Student: What chemical problem does this site pose for a binder?

Tutor: The target is [ribosomal protein bS18]-alanine N-acetyltransferase from Pseudomonadota. Its site, mostly strands and loops, mixes hydrophobic side chains with charged ones. A binder has to cover greasy surface without leaving buried charges short of partners.

Student: Here is the target sequence: MTDLFKVLPMTAAHLDEVVRIEALSFYEPWSSASVESSLNKDGCFVAVDSSDTVVGYLIFSYIFDEGELLRIAVHPLHKRKGIASLLIRQMLNEAKARNIKHWFLEVRASNSPAIRIYEKFGFTVMGRRKSYYKGPHGKEDAITMHLNGS

And here is the starting binder, a nanobody: QVQLQESGGGLVQAGGSLRLSCAASERTSYRYIMGWFRQGPGKEREFAAAIIGWRSRAYYADSVKGRFTISRDNDKNTVYLQMNSLKPDDTAVYYCAASASRTRRDIEEPEGYDYWGQGTQVTVSS

This is the structural model for those sequences.
């Protein structure tokens, strides 16, 4: 049996499921209010399964010709099914409509799986921010990455 | 919703330097155009500088080009205005401002900015 996922614009009806995945995915999860604020201001997508259950999401922002991946998560039970890649592909498709020519992101230096996914899409390391993220074992560096897309 | 707080103003002799700071209540580098405006005695509020985006593209009024530098520290949610070679004509209340417009081109107009700080006085004596 092949799992079928699709990417949809995020709506207010998805917020509770997104917040639940936030709590499962991040040491410092965004609040419900922060996600709702992004819904009004940012590009927001969900990935859903065949039952329309939210299994992942992505939030990005943009200004002029620059976009930033702000948040991405996949429900732990659905990892390694290509869902993150579907979400990133949808974000990059927005570039034409919004004239975005540069993408940026920050990621924990220890998050090798995420870094490998970003590198597959053409992101390259541009810098490092010391002791940027909090964690259960102390602070951790961020890696900053850039995609020059045209 | 973003709140802005300026600091670093004061009295300085002509030819001197000051660095203004604008602390923001949230991260602004990718969501807002951040600007500095100033209002001298008896004058209208006028554009001084703005900074945009991850690549920190800076824009300046002609009257301050070469003397002022806008920059920021995203880790501290702070925008700076380094003011060198100050002249008495630079005497003003300096305001930090943020615009939520992502595509507007009139960054020099006060009406395009949604959030404002309280201002900090800069006085340049001759």
């Amino acid at each position: 049996m092949t799992d079928l996922f699709k990417v949809l614009p995020m709506t207010a009806a998805h917020l509770d499921e997104v917040v639940r995945i936030e709590a499962l995915s991040f040491y410092e999860p965004w609040s419900s209010a922060s996600v709702e604020s992004s819904l009004n201001k940012d590009g927001c997508f969900v990935a859903v399964d065949s039952s329309d259950t939210v299994v992942g999401y992505l939030i990005f922002s943009y200004i002029f010709d620059e976009g930033e991946l702000l948040r991405i998560a996949v429900h732990p039970l659905h990892k390694r099914k290509g869902i993150a890649s579907l979400l990133i592909r949808q974000m990059l498709n927005e570039a034409k409509a919004r004239n975005i020519k540069h993408w940026f992101l920050e990621v924990r230096a220890s998050n090798s799986p995420a870094i490998r996914i970003y590198e597959k899409f053409g992101f390259t390391v541009m810098g490092r921010r010391k002791s940027y993220y909090k964690g259960p074992h102390g602070k951790e560096d961020a890696i900053t990455m850039h995609l020059n897309g045209s | 919703q973003v709140q802005l707080q300026e600091s670093g103003g004061g009295l300085v002799q002509a030819g001197g330097s000051l660095r203004l700071s604008c602390a923001a209540s949230e991260r602004t580098s990718y969501r807002y155009i951040m600007g500095w405006f100033r209002q001298g005695p008896g004058k209208e509020r006028e554009f001084a500088a703005a900074i945009i985006g991850w690549r920190s593209r800076a824009y300046y009024a002609d009257s301050v080009k070469g003397r002022f530098t806008i920059s920021r520290d995203n880790d501290k949610n702070t925008v700076y205005l380094q003011m060198n070679s100050l002249k008495p004509d630079d005497t003003a209340v300096y305001y930090c401002a943020a615009s939520a417009s992502r595509t507007r081109r009139d960054i020099e107009e006060p009406e395009g900015y949604d959030y404002w700080g309280q201002g900090t006085q800069v006085t340049v004596s001759s």

How should I read the results?

Tutor: As predictions. Every structure and binding effect here is computed, and none is measured. Numbering runs sequentially along each chain, without an antibody scheme. Each mutant is built on and compared with the working design, the best so far.

Student: Do valine in place of Ile33 and glutamate in place of Arg104 together bring about stronger binding than the starting nanobody's?

Tutor: Yes, stronger binding is predicted, and both enter the working design. In CDR1, Ile33 rests against the target's Phe64, whereas Val33 meets its neighbour Ile63. In CDR3, Arg104 grazes Phe64, while Glu104 has no lasting contact. The mutations arrive together, so neither can take the credit alone.

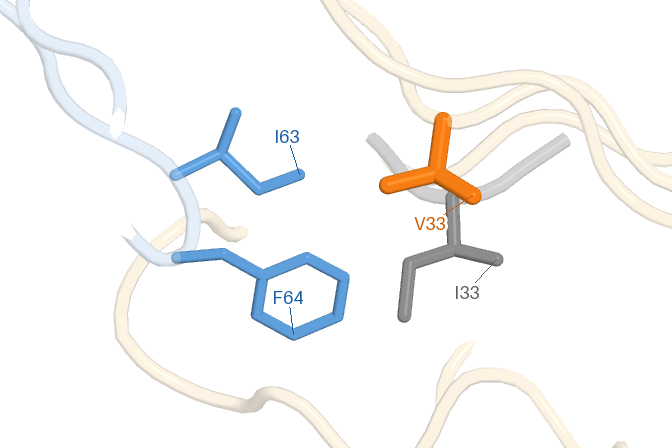
Valine in place of Ile33 near target Ile63 and Phe64, with the old side chain gray, the new one orange and target residues blue. These views use one predicted model apiece and draw its polar contacts as dashes; only those that persist from model to model count as bonds in the text.

Student: Does valine in place of Ile52 undermine what the working design does well?

Tutor: No, it is predicted to build on it, and it is kept. This CDR2 position lies against target Ile63 and Phe64 either way. The binder's Val33 and Glu104 now settle against Phe64, and its Arg102 gains a hydrogen bond to target Tyr62. A smaller side chain may let the surrounding loops fit more closely.

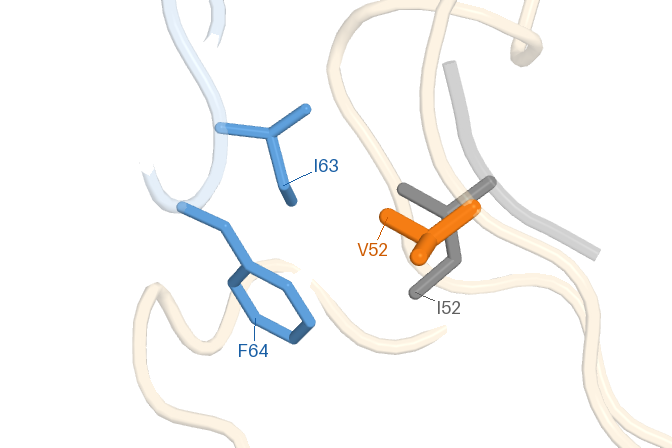
Valine in place of Ile52, beside target Ile63 and Phe64.

Student: With tyrosine in place of Gly53, does the binder hold on as well as before?

Tutor: No, it is predicted to hold on far less well, so glycine stays. Gly53 in CDR2 just brushes target Ile63 and Glu66, and the mutant cannot be placed reliably. There is probably no room for a ring, or the loop needs glycine's backbone freedom.

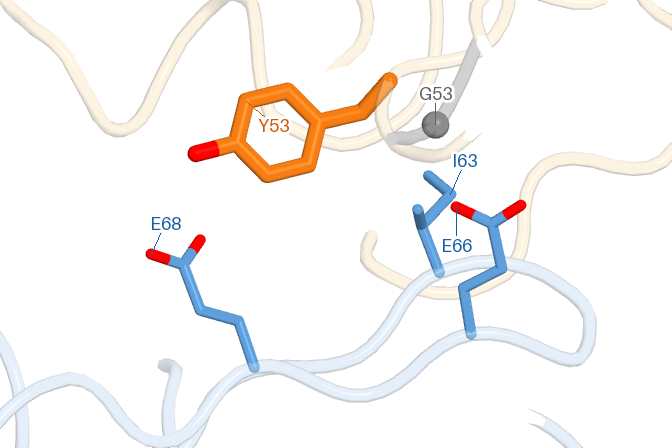
Tyrosine in place of Gly53, laid onto the earlier pose, with target Ile63, Glu66 and Glu68.

Student: True or false: leucine in place of Glu26 makes a weaker binder.

Tutor: False; predicted binding barely shifts, and the mutation is not adopted. Neither side chain at this CDR1 position engages the target steadily. The binder's Arg102 loses a hydrogen bond to target Tyr62, at no evident cost.

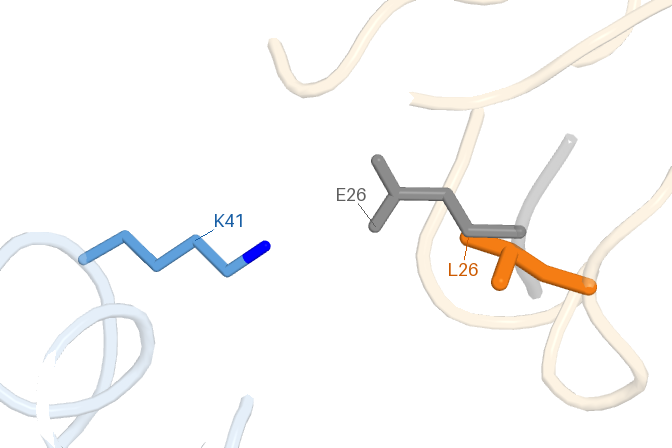
Leucine in place of Glu26, with target Lys41.

Student: Is the mutant with isoleucine in place of Trp54 and proline in place of Glu104 a stronger binder?

Tutor: No, it is predicted to be far weaker, and both are dropped. Trp54 in CDR2 hydrogen-bonds to target Glu68 and spreads across that residue, Phe104, Glu106, Met126 and Thr144. Isoleucine keeps a backbone bond to target Glu66 but loses the Glu68 bond and the reach to those last three. The binder's Pro104 meets target Ile63 as well as Phe64.

The pose shifts too: binder Arg27 loses its salt bridge to target Glu106, and binder Arg31 trades target Asp42 for Glu68. Losing the broad indole ring is a plausible cause, but proline may share the blame.

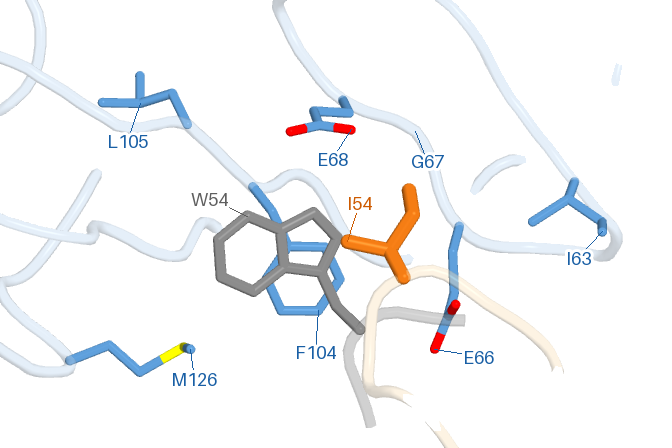
Isoleucine in place of Trp54, with target residues including Glu66, Glu68, Phe104 and Met126.

Student: How would you rate glycine in place of Arg31: helps, hurts or neutral?

Tutor: It hurts predicted binding, so arginine stays. Arg31 in CDR1 forms a salt bridge with target Asp42 and leans on target Lys41 despite their like charges. Glycine only skims target Ile63. The binder's Arg102 picks up a bridge to Asp42, which apparently does not repay the loss.

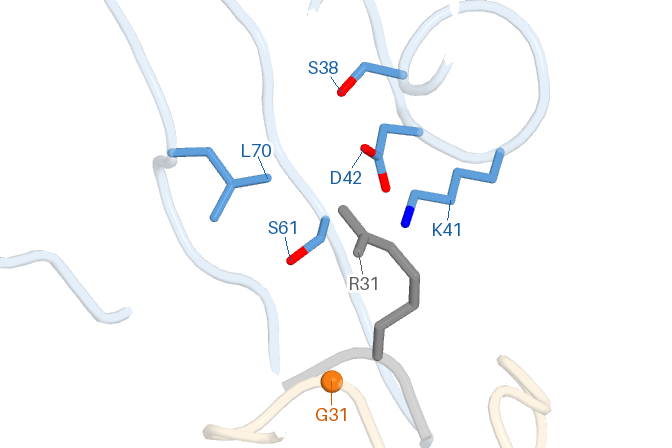
Glycine in place of Arg31, with target residues including Lys41 and Asp42.

Student: Does proline in place of Arg102 bring about stronger binding?

Tutor: No; predicted binding matches the working design, which keeps arginine. Arg102 in CDR3 lies against target Tyr62 and hydrogen-bonds to it and to the backbone of target Lys41. Proline instead covers target Ile63 and Phe64, while binder Arg55 gains contact with target Phe104. Nonpolar contact may offset the lost bonds.

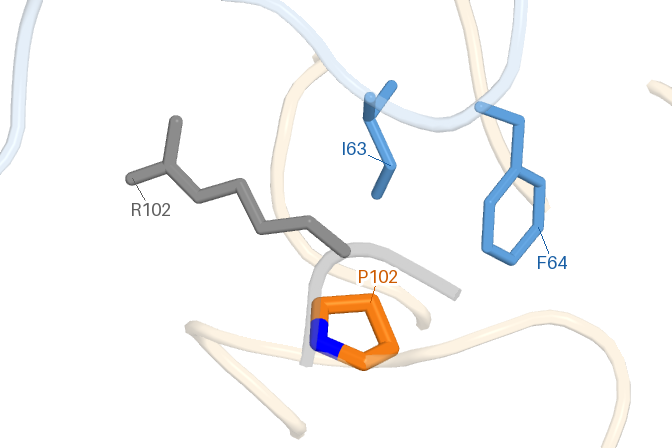
Proline in place of Arg102, with the old binder laid onto the new pose, beside target Ile63 and Phe64.

Student: Does proline in place of Trp54 undermine the working design?

Tutor: Yes, predicted binding suffers badly, and tryptophan stays. No dependable bound arrangement emerges. Proline lacks both the ring that spans the target's strands and a backbone NH, so it may forfeit the bonds to target Glu68 and Glu66 while also bending the loop.

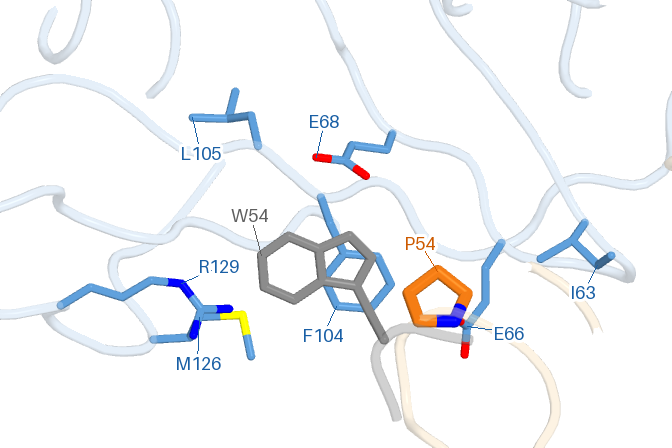
Proline in place of Trp54, laid onto the earlier pose, with target residues including Glu66, Glu68, Phe104 and Met126.

Student: With aspartate in place of Thr103, does the binder still hold on as well?

Tutor: Yes, and even better in the prediction, so it joins the working design. Both residues at this CDR3 position merely graze target Phe64, though binder Arg55 gains contact with target Phe104. The effect may be indirect; the local contacts do not explain it.

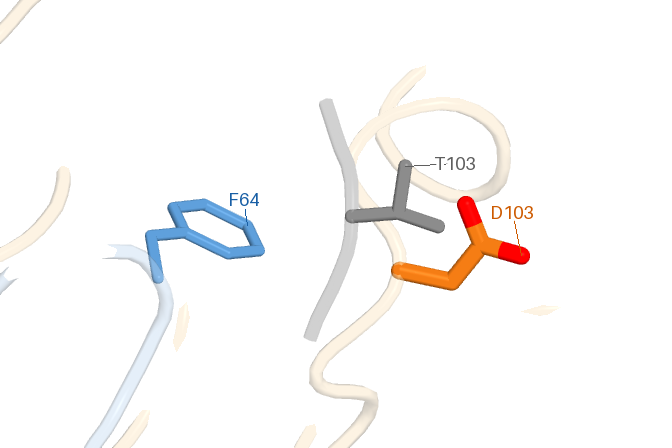
Aspartate in place of Thr103, near target Phe64.

Student: True or false: lysine in place of Val52 weakens binding.

Tutor: True, it is predicted to become far weaker, so valine remains. Val52 nestles against target Ile63 and Phe64, whereas the mutant finds no convincing placement. A hydrophobic spot that prefers valine even to isoleucine probably cannot house a long, charged side chain.

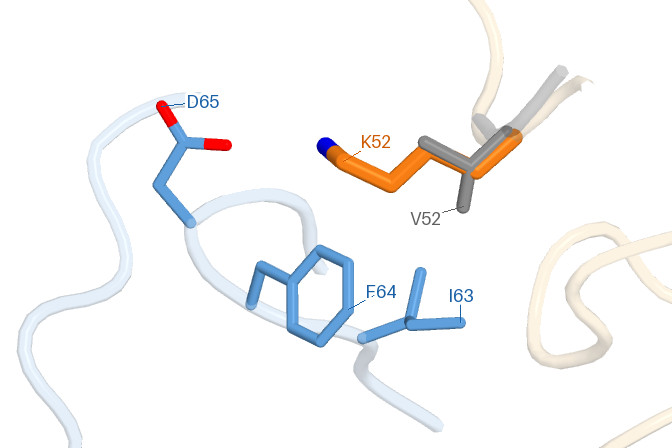
Lysine in place of Val52, laid onto the earlier pose, with target Ile63, Phe64 and Asp65.

Student: Is the mutant with histidine in place of Tyr30 a stronger binder?

Tutor: No, it is expected to bind about as well, and tyrosine stays. Tyr30 in CDR1 hydrogen-bonds to target Arg129, while histidine rests against target Glu68. One contact seems to stand in for the other.

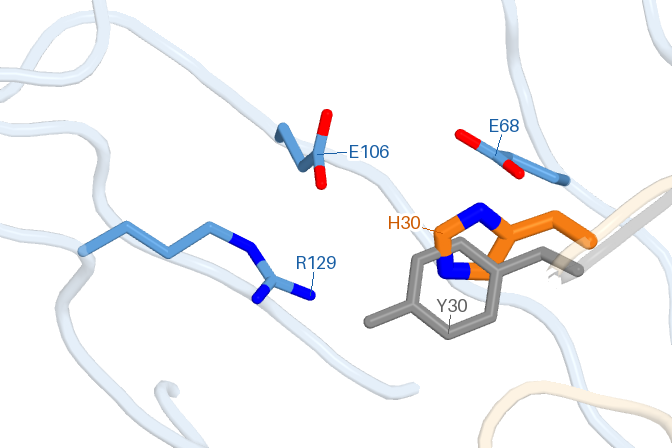
Histidine in place of Tyr30, with target Glu68, Glu106 and Arg129.

Student: Rate valine in place of Ile107: helps, hurts or neutral?

Tutor: Neutral for predicted binding, and it is not carried forward. Either side chain in CDR3 reaches target Phe64, so the extra carbon appears dispensable. Binder Arg102 gains a salt bridge to target Asp42 without clear benefit.

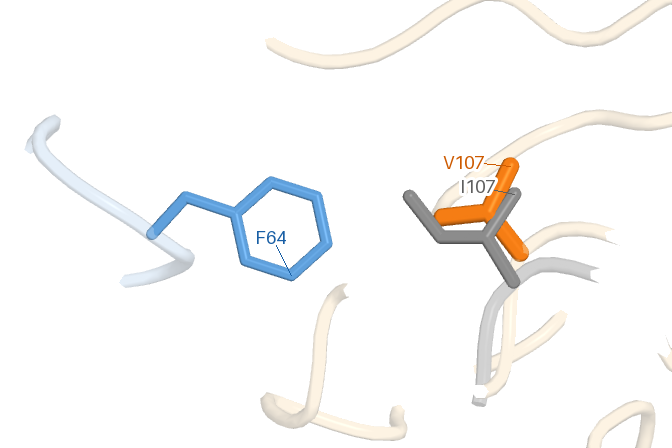
Valine in place of Ile107, beside target Phe64.

Student: Does glutamate in place of Arg57 bring about stronger binding?

Tutor: No, predicted binding weakens sharply, and arginine is retained. Arg57 in CDR2 forms a salt bridge with target Asp65, and the mutant has no trustworthy position on the target. Reversing the charge likely turns attraction into repulsion.

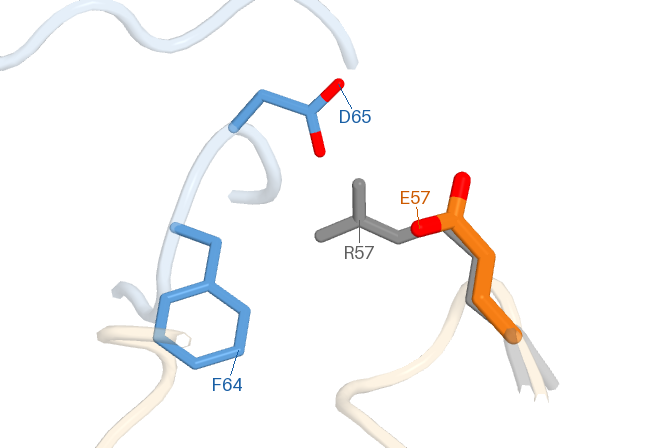
Glutamate in place of Arg57, laid onto the earlier pose, with target Phe64 and Asp65.

Student: Do histidine in place of Tyr30 and asparagine in place of Asp114 together undermine the working design?

Tutor: No, predicted binding keeps pace, though neither is adopted. His30 gives up the bond to target Arg129 and only brushes target Ile63 and Glu68. Position 114 in CDR3 makes no persistent contact before or after. The bridge from binder Arg102 to target Asp42 appears again.

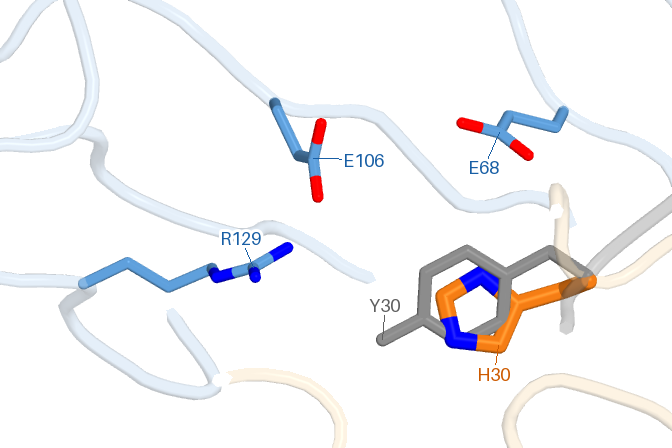
Histidine in place of Tyr30 in the double mutant, with target Glu68, Glu106 and Arg129.

Student: With valine in place of Glu104, does the binder hold on as well as before?

Tutor: No, its modelled hold is far weaker, so glutamate stays. Both side chains lie against target Phe64, and binder Arg102 even gains the bridge to target Asp42, so the contacts leave the loss unexplained. Glutamate's charge or its effect on the shape of CDR3 may matter.

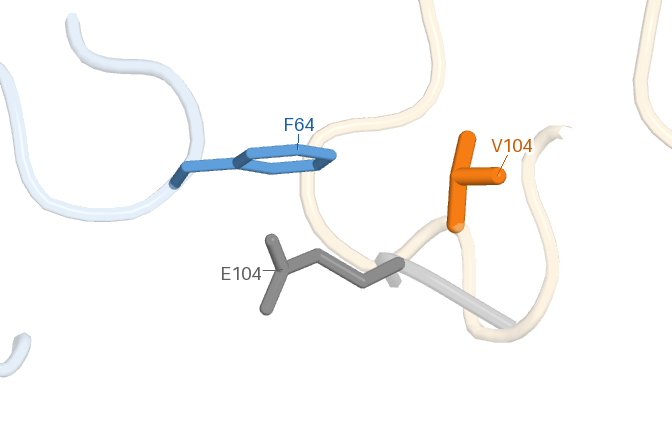
Valine in place of the binder's Glu104, beside target Phe64.

Student: True or false: asparagine in place of Ser101 makes a weaker binder.

Tutor: True, weaker binding is predicted, and serine stays. Ser101 in CDR3 lightly touches target Ile63 and Phe64, while asparagine keeps no regular contact. Perhaps the larger side chain disturbs the loop.

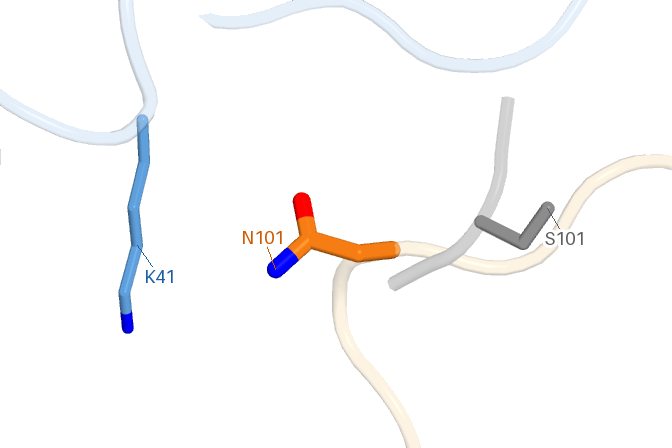
Asparagine in place of Ser101, with target Lys41.

Student: Which design comes out best overall?

Tutor: The one carrying Val33, Val52, Asp103 and Glu104. It is predicted to bind far better than the starting nanobody, with moderate confidence in the modelled interface. Its sequence is: QVQLQESGGGLVQAGGSLRLSCAASERTSYRYVMGWFRQGPGKEREFAAAIVGWRSRAYYADSVKGRFTISRDNDKNTVYLQMNSLKPDDTAVYYCAASASRDERDIEEPEGYDYWGQGTQVTVSS

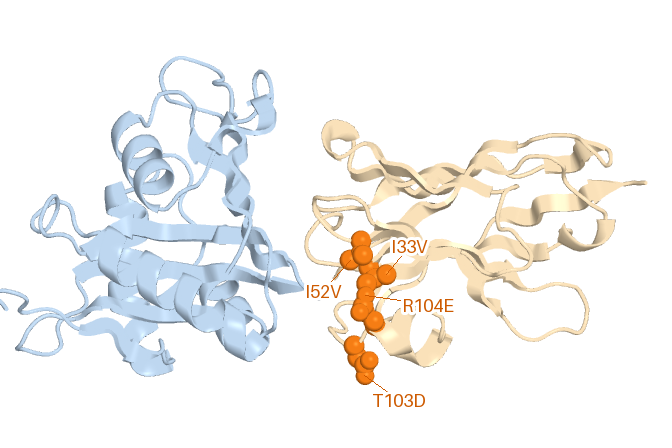
The whole final complex, with the target pale blue, the binder pale orange and the side chains that differ from the start as orange spheres.

Student: So what does this target want from a binder?

Tutor: The predictions favor compact hydrophobic side chains around target Ile63 and Phe64, supplied by the binder's Val33, Val52 and either isoleucine or valine at 107. They favor tryptophan at binder position 54, spanning the strands and bonding to target Glu68.

Around this core, binder arginines meet target acids: Arg27 pairs with Glu68 and Glu106, Arg31 with Asp42, Arg55 with Asp65 and Glu66, and Arg57 with Asp65. Of these, only Arg31 and Arg57 are tested by mutation. Framework Asp75 pairs with target Arg129. In CDR3, Ser101, Asp103 and Glu104 are preferred for less clear reasons, while binder positions 26, 30, 102 and 114 tolerate the changes tried.

The predictions argue against giving the binder a bulky ring at 53, a long charged residue at 52, proline at 54, glycine at 31, an acid at 57 or valine at 104.